# Side-chain swaps in a nanobody against an Alphaproteobacteria toxin

The target, a toxin from Alphaproteobacteria: MKQLRISPAALADLDRIWDYTAANWGDDQAERYLRKIQKACDDISTRRNSGSSAEHVRAGYRKMPVGSHLLFFRLADDGVTELMRILHQSMDVPAHLPKPE

The starting nanobody, numbered sequentially along its chain: EVQLLESGGGEVQPGGSLRLSCAASGFPISVRSLSWYRQAPGKQREWVSEIVFNDYTHYAESVKGRFTISRDNAKNTLYLQMSSLRAEDTAVYYCAKVKYYGDRPRVIHWGQGTLVTVKP

Predicted complex (target, then binder):
């Protein structure tokens, strides 16, 4: 089973999602929501769900909805899936993705 | 209101083992980023290990294979299992709450520390 790599920017996204969810609905709801994101991450790492193309936003990227957010991920050169960002579905997505190298 | 209280330090012979604990209060530790740091006498505080979202773990090269970070969400407690201890592991060990800011981690709360002494 392939391991999932989580970028520092995606870890920052997770911290923001926690803070927002906990402030509005409490710690229990924040934990449940982050575990929902966890399950979505497991699905992409095992290829049970490969998401849909986000090529029109950034070359090589795929996306998958979870709750009110989109997971943005790519397959790295070493064959490991890399979670790049977790953005709210209402965000201006091109402005929030890392620049291509 | 956030508190991180380390325990489990002490004296040990080379090759020995210790388990450090960090009892957290004021926030739940599940699905969050937490770290261990250490500071030997006369040296800068250095990063040892982290546990992040979904229990992914990372280690400093000097401790890889000998130390294991873990957490018990029901007890709201972070652990560092240390084995094959060496004299150079002698330090005050600190638990830390970490927040990722942009693409960089930052320590936002420190524990008080627990002393580990590996006899020469």
């Amino acid at each position: 089973m392939k391991q999932l790599r989580i970028s520092p920017a995606a870890l920052a996204d997770l911290d923001r999602i926690w803070d927002y969810t906990a402030a509005n609905w409490g710690d229990d709801q924040a934990e449940r929501y982050l575990r929902k994101i966890q399950k979505a991450c497991d699905d992409i790492s095992t290829r049970r769900n490969s998401g849909s193309s986000a090529e029109h936003v950034r070359a090589g990227y795929r996306k998958m909805p979870v709750g009110s957010h989109l997971l943005f991920f790519r397959l790295a050169d070493d064959g490991v899936t890399e979670l790049m960002r977790i953005l709210h579905q209402s965000m201006d997505v091109p402005a929030h993705l890392p620049k291509p190298e | 209101e956030v508190q991180l209280l380390e325990s489990g330090g002490g004296e040990v012979q080379p090759g020995g083992s210790l388990r450090l604990s960090c009892a957290a209060s004021g926030f739940p530790i599940s699905v969050r980023s937490l770290s261990w740091y250490r500071q030997a006498p006369g040296k800068q505080r250095e990063w040892v290990s982290e546990i992040v979202f979904n229990d992914y773990t990372h280690y400093a090269e000097s401790v890889k294979g000998r130390f294991t970070i873990s957490r018990d969400n029901a007890k709201n407690t972070l652990y560092l299992q240390m084995s094959s201890l060496r004299a150079e592991d002698t330090a005050v060990y600190y638990c830390a709450k970490v927040k990722y800011y942009g693409d960089r981690p930052r320590v936002i709360h420190w524990g008080q520390g627990t002393l580990v002494t590996v006899k020469p």

All structures and binding outcomes here were predicted by computation rather than measured.

## Design 1: N54F

The swap modeled was N54F, and it appeared to leave binding unaffected. In the binder's CDR2, Asn54 only grazed target Gln38 and Asp42, whereas phenylalanine lay against Ile6, Leu14, Ile37, Gln38 and Cys41. The binder's neighboring Phe53 lost target Ile37, so the two rings may have competed for one hydrophobic patch. The starting nanobody remained the current lead.

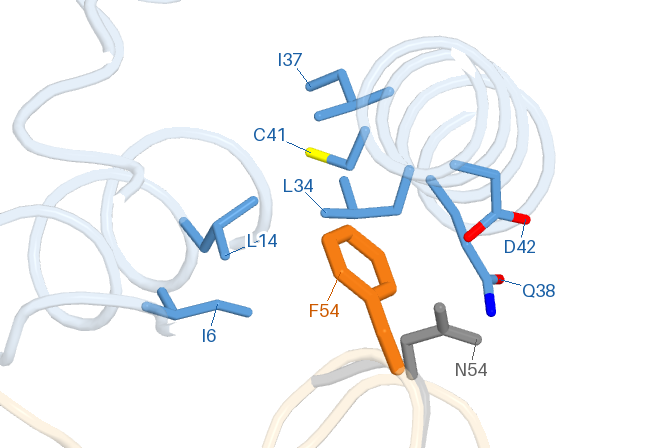
N54F is shown with the old side chain in gray, the new one in orange and target residues, including Ile6, Ile37 and Gln38, in blue. Throughout, dashed lines are the polar contacts of just the one model drawn; the discussion ignores those that don't recur across predictions.

## Design 2: F53L

For F53L, the predicted verdict was destabilizing for binding. Phe53 in CDR2 spanned target Ile6, Leu14, Leu34, Ile37 and Gln38. Leucine, though also hydrophobic, lost Leu34 and Ile37, suggesting that this patch needed the reach of the ring. Phe53 stayed.

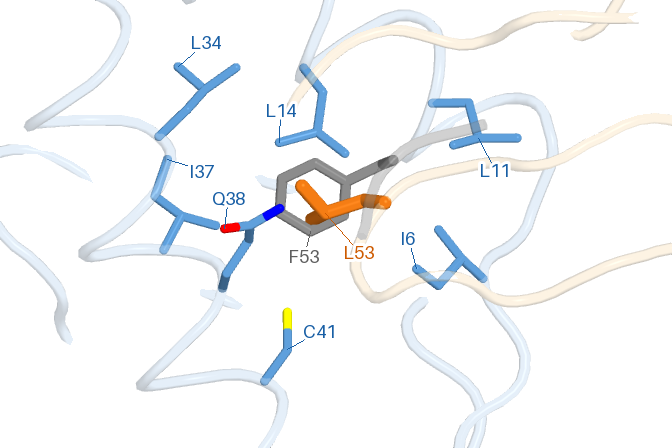
F53L is shown among target Ile6, Leu14, Leu34, Ile37 and Gln38.

## Design 3: P28R/F53I

After P28R/F53I, predicted binding remained comparable. In CDR1, replacing Pro28 with arginine traded contact with target Trp18 for contact with Asp27 and salt bridges to Asp28 and Glu31. Binder Ile53 retained only target Leu14 and Gln38. Elsewhere, binder Ser30 met target Glu31, and binder Asn54 hydrogen-bonded to the backbone of target Gln38. These gains may have offset the lost ring, but neither swap was tested alone, and neither was kept.

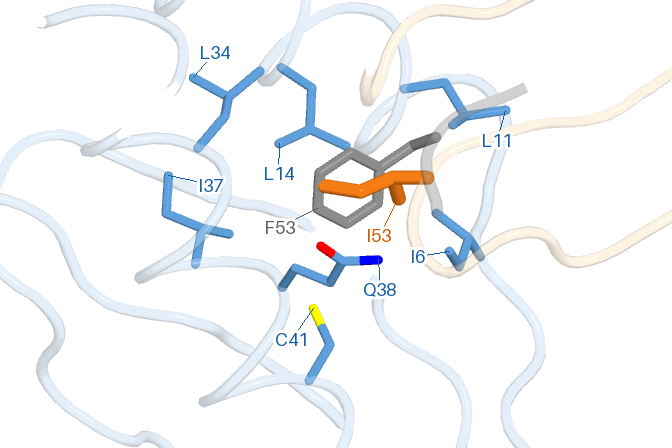
F53I is shown with target Leu14, Leu34, Ile37 and Gln38.

## Design 4: P28S/K99R

The model indicated that P28S/K99R strengthened the interface. Binder Ser28 gave up proline's contact with target Trp18 and only brushed Glu31. In CDR3, Arg99 did what lysine had done, resting against target Asp15 and forming a salt bridge with Asp19. Arginine's broad charged group may suit this acidic stretch of helix, but the contacts did not reveal which swap mattered. Both entered the current lead.

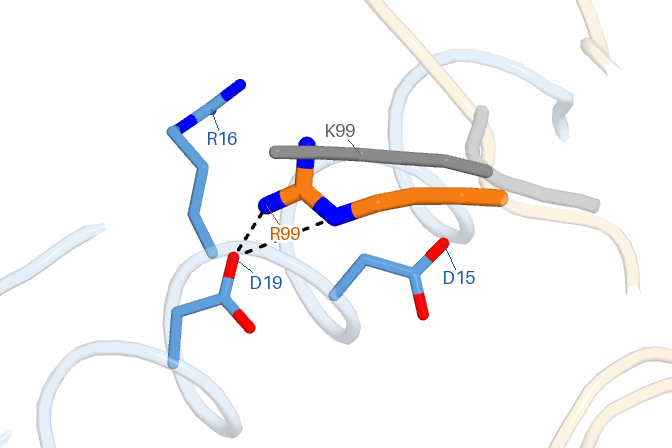
K99R is shown beside target Asp15, Arg16 and Asp19.

## Design 5: Y100L

When Y100L was modeled, it appeared to impair binding severely. Tyr100 in CDR3 covered target Pro8, Leu11 and Ala12 while its backbone hydrogen-bonded to Asp15. Leucine preserved all of this except the Pro8 contact. Aromatic rings often stack well against proline, which may explain the cost. Binder Phe53 also exchanged target Leu34 for Cys41. The swap was dropped.

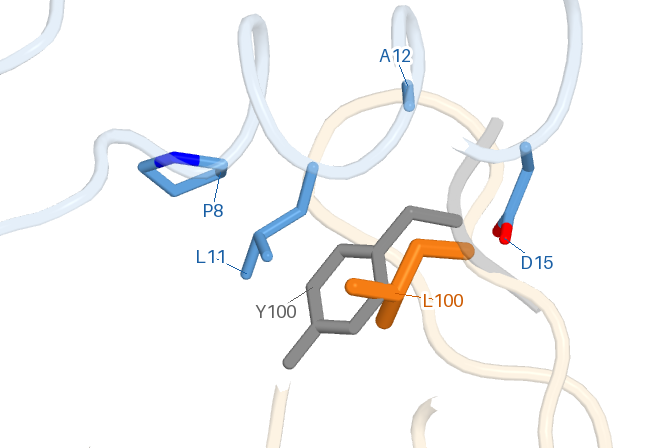
Y100L is shown against target Pro8, Leu11, Ala12 and Asp15.

## Design 6: N54S

The N54S variant was predicted to be neutral for binding. In the current lead, binder Asn54 now hydrogen-bonded to target Gln38 and Asp42. Serine kept the Gln38 bond, lost Asp42 and bonded through its backbone to target Lys2. This looked like an even exchange of polar contacts, and it was not carried forward.

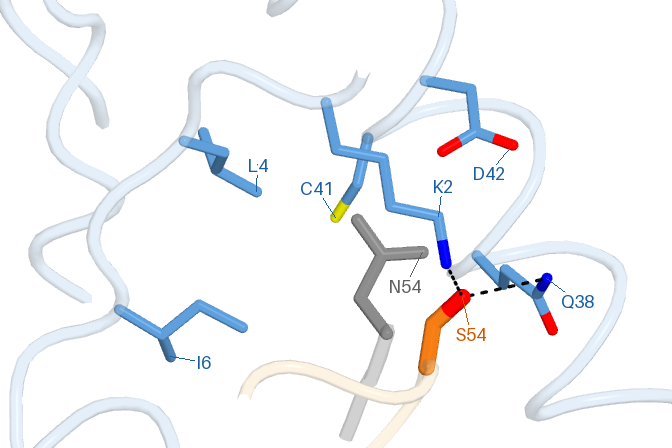
N54S is shown near target Lys2, Gln38 and Asp42.

## Design 7: R32K

Following R32K, computed binding stayed about the same. At this CDR1 position, arginine and lysine both leaned against target Trp18, and either long, positively charged chain can suit an aromatic face. Binder Phe53 gained a backbone hydrogen bond to target Gln38 without evident benefit. Arg32 was retained.

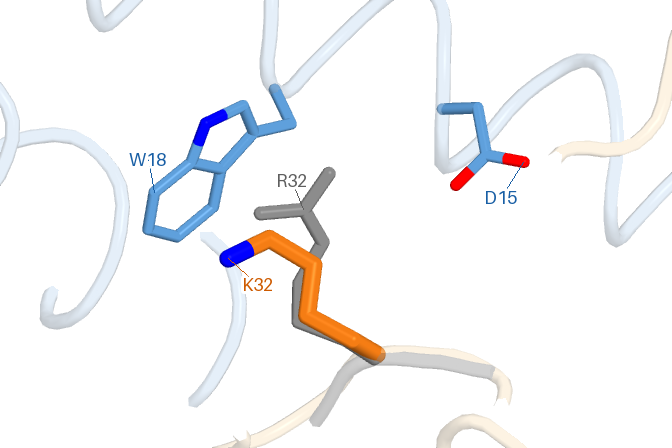
R32K is shown next to target Asp15 and Trp18.

## Design 8: D103L

According to the model, D103L weakened the interface. Both aspartate and leucine at this CDR3 position only skimmed target Pro8 and Ala9, so the new hydrophobic chain probably found little to bury itself against. Binder Asn54 also lost its hydrogen bond to target Gln38, though the cause of the decline was unclear. Asp103 stayed.

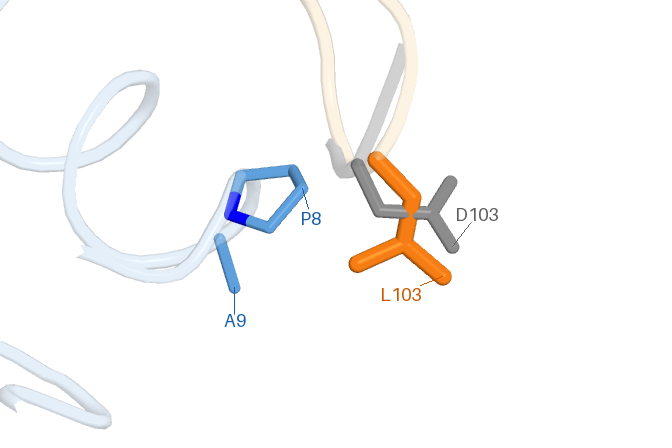
D103L is shown near target Pro8 and Ala9.

## Design 9: R99F

Here the modeled swap was R99F, which appeared to impair binding greatly. Phenylalanine still touched target Asp15 and Asp19, but binder Arg99's salt bridge to Asp19 was gone. An uncharged ring beside these carboxylates likely left their charge poorly compensated. A new contact between binder Asp103 and target Pro8 did not rescue the design, which was discarded.

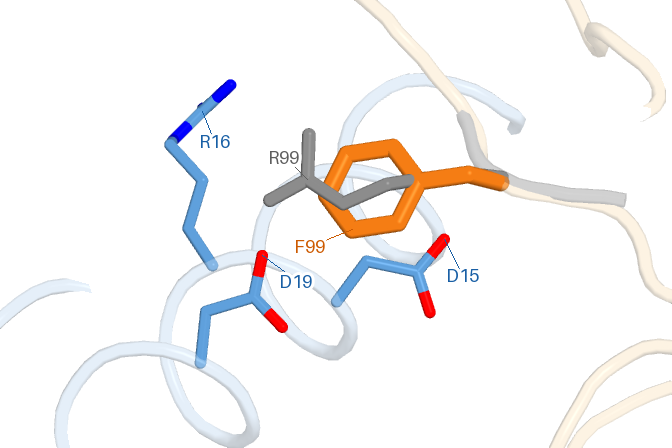
R99F is shown facing target Asp15, Arg16 and Asp19.

## Design 10: Y100V

For Y100V, the computed verdict was strongly destabilizing for binding. Like leucine, valine kept target Leu11, Ala12 and the backbone bond to Asp15, yet fell short of Pro8. Binder Asn54 also lost its hydrogen bond to target Gln38. Hydrophobicity alone again seemed a poor substitute for the ring, and Tyr100 stayed.

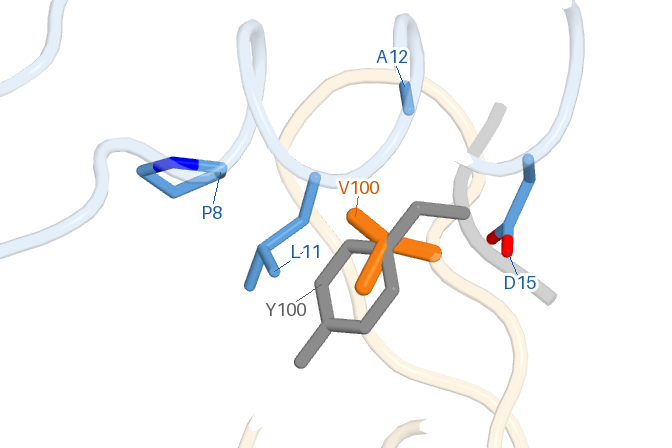
Y100V is shown with target Pro8, Leu11, Ala12 and Asp15.

## Design 11: N54A

After N54A, predicted binding improved. Binder Ala54 surrendered asparagine's hydrogen bonds to target Gln38 and Asp42, stayed in contact with Gln38 and gained a backbone bond to Lys2. Serine had made that backbone bond without benefit, so it could not be the whole explanation. Perhaps a methyl group fitted the edge of the hydrophobic patch without burying a polar group or crowding binder Phe53. Ala54 joined the current lead.

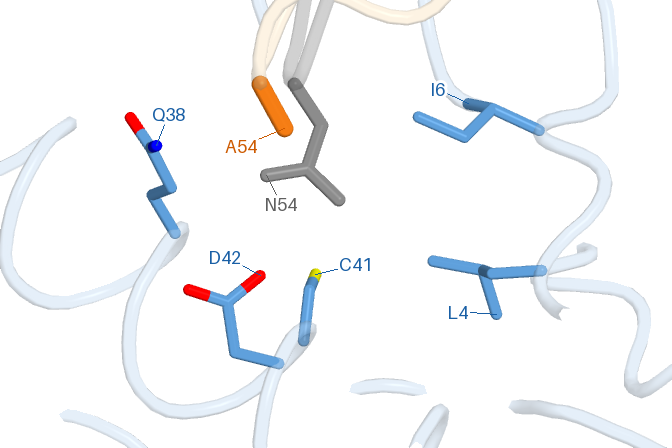
N54A is shown among target Ile6, Gln38, Cys41 and Asp42.

## Design 12: Y100T/D103R

The model suggested that Y100T/D103R weakened the interface. Binder Thr100 lost target Pro8 while keeping Leu11, Ala12 and the backbone bond to Asp15. Binder Arg103 reached Pro8 more fully than aspartate had, and binder Ser30 gained contact with target Glu31. These additions may have cushioned the loss of tyrosine, although the swaps were not tested separately. Neither was kept.

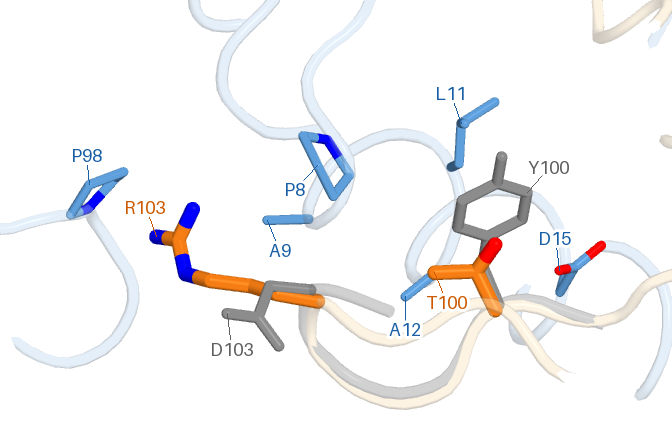
Y100T/D103R is shown around target Pro8, Ala9, Leu11 and Ala12.

## Design 13: F53V/D55E

Modeled together, F53V/D55E appeared to impair binding severely. Binder Val53 held target Leu14 and Gln38 but lost Ile6, Leu34 and Ile37. Nearby in CDR2, Glu55 made only glancing contact with target Lys2, as aspartate had. Given the F53L result, an underfilled hydrophobic patch was the likelier cause, though D55E could have contributed. Both were dropped.

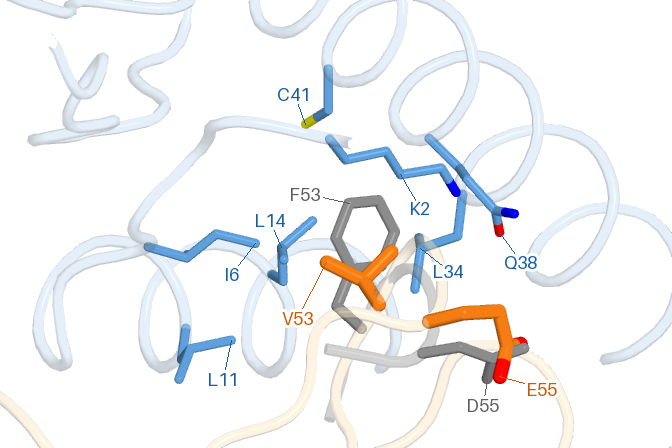
F53V/D55E is shown with target Lys2, Ile6, Leu14, Leu34 and Gln38.

## Design 14: V52H/Y100V

The prediction for V52H/Y100V was destabilized binding. His52 in CDR2 touched target Leu11 as valine had, while binder Val100 again missed target Pro8. Binder Ser30 and Tyr56 gained target Glu31 and Arg5, respectively, and binder Val31 lost target Arg35. The decline was milder than with Y100V alone, but the current lead had since changed, so histidine could not be credited. The pair was set aside.

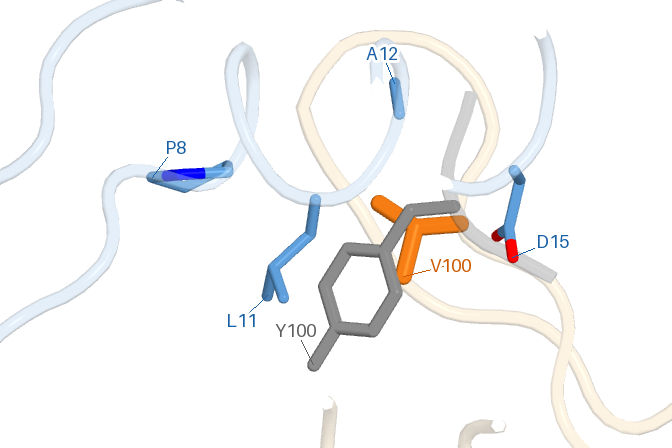
Y100V is shown beside target Pro8, Leu11, Ala12 and Asp15.

## Design 15: Y56V

With Y56V, computed binding improved. Tyr56 in CDR2 had stretched across target Lys2, Leu4 and Ile6, whereas valine touched only Ile6, on a target strand. Binder Val31 also lost target Arg35. A compact hydrophobic group may have sat more comfortably here, but the contacts did not explain the gain. Val56 entered the current lead.

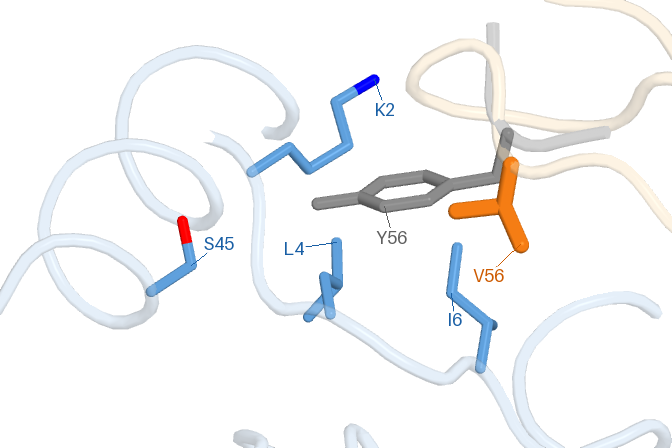
Y56V is shown alongside target Lys2, Leu4 and Ile6.

## Design 16: S30D

In the model, S30D left the interface about as strong as before. Ser30 in CDR1 hydrogen-bonded to target Glu31 and Arg35. Aspartate formed a salt bridge with Arg35 but brought its negative charge close to Glu31, so attraction and repulsion plausibly canceled. Ser30 was retained.

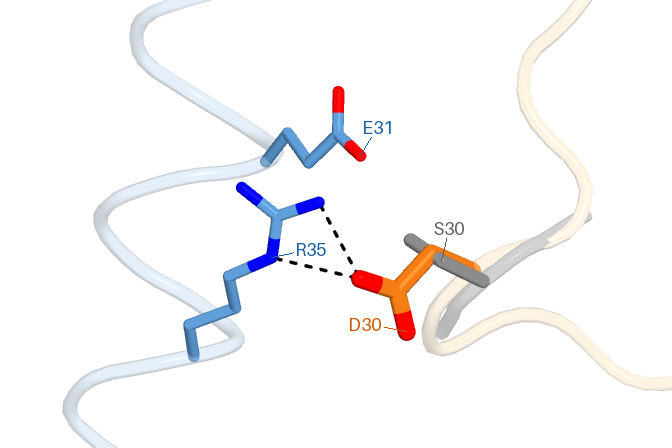
S30D is shown with target Glu31 and Arg35.

## The final design and what this target wants

The best design overall was design 15, carrying P28S/N54A/Y56V/K99R, and it was predicted to bind far better than the starting nanobody.

Its sequence: EVQLLESGGGEVQPGGSLRLSCAASGFSISVRSLSWYRQAPGKQREWVSEIVFADVTHYAESVKGRFTISRDNAKNTLYLQMSSLRAEDTAVYYCAKVRYYGDRPRVIHWGQGTLVTVKP

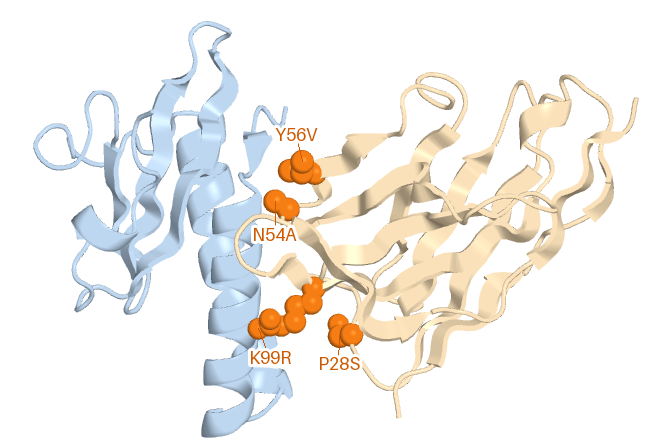
The final complex is shown with the target in pale blue, the binder in pale orange and the P28S/N54A/Y56V/K99R side chains as orange spheres.

The predictions favored two aromatic anchors and a positive charge on the binder. Phe53 filled the patch around target Ile6, Leu14, Leu34 and Ile37, Tyr100 covered target Pro8, Leu11 and Ala12, and Arg99 paired with target Asp19.

Around these, the predictions favored small nonpolar side chains at binder positions 54 and 56. In the final CDR1, Val31 and Arg32 lay against target Trp18, with Arg32 also forming a salt bridge to target Asp15. Binder Ser28 and Ser30 supplied hydrogen bonds to target Glu31.

The modeled results argued against shrinking either aromatic anchor, replacing the charge at binder position 99 with a hydrophobic ring, or putting leucine at the peripheral position 103. Extra contacts alone were a poor guide, since at binder positions 54 and 56 predicted binding improved with smaller side chains.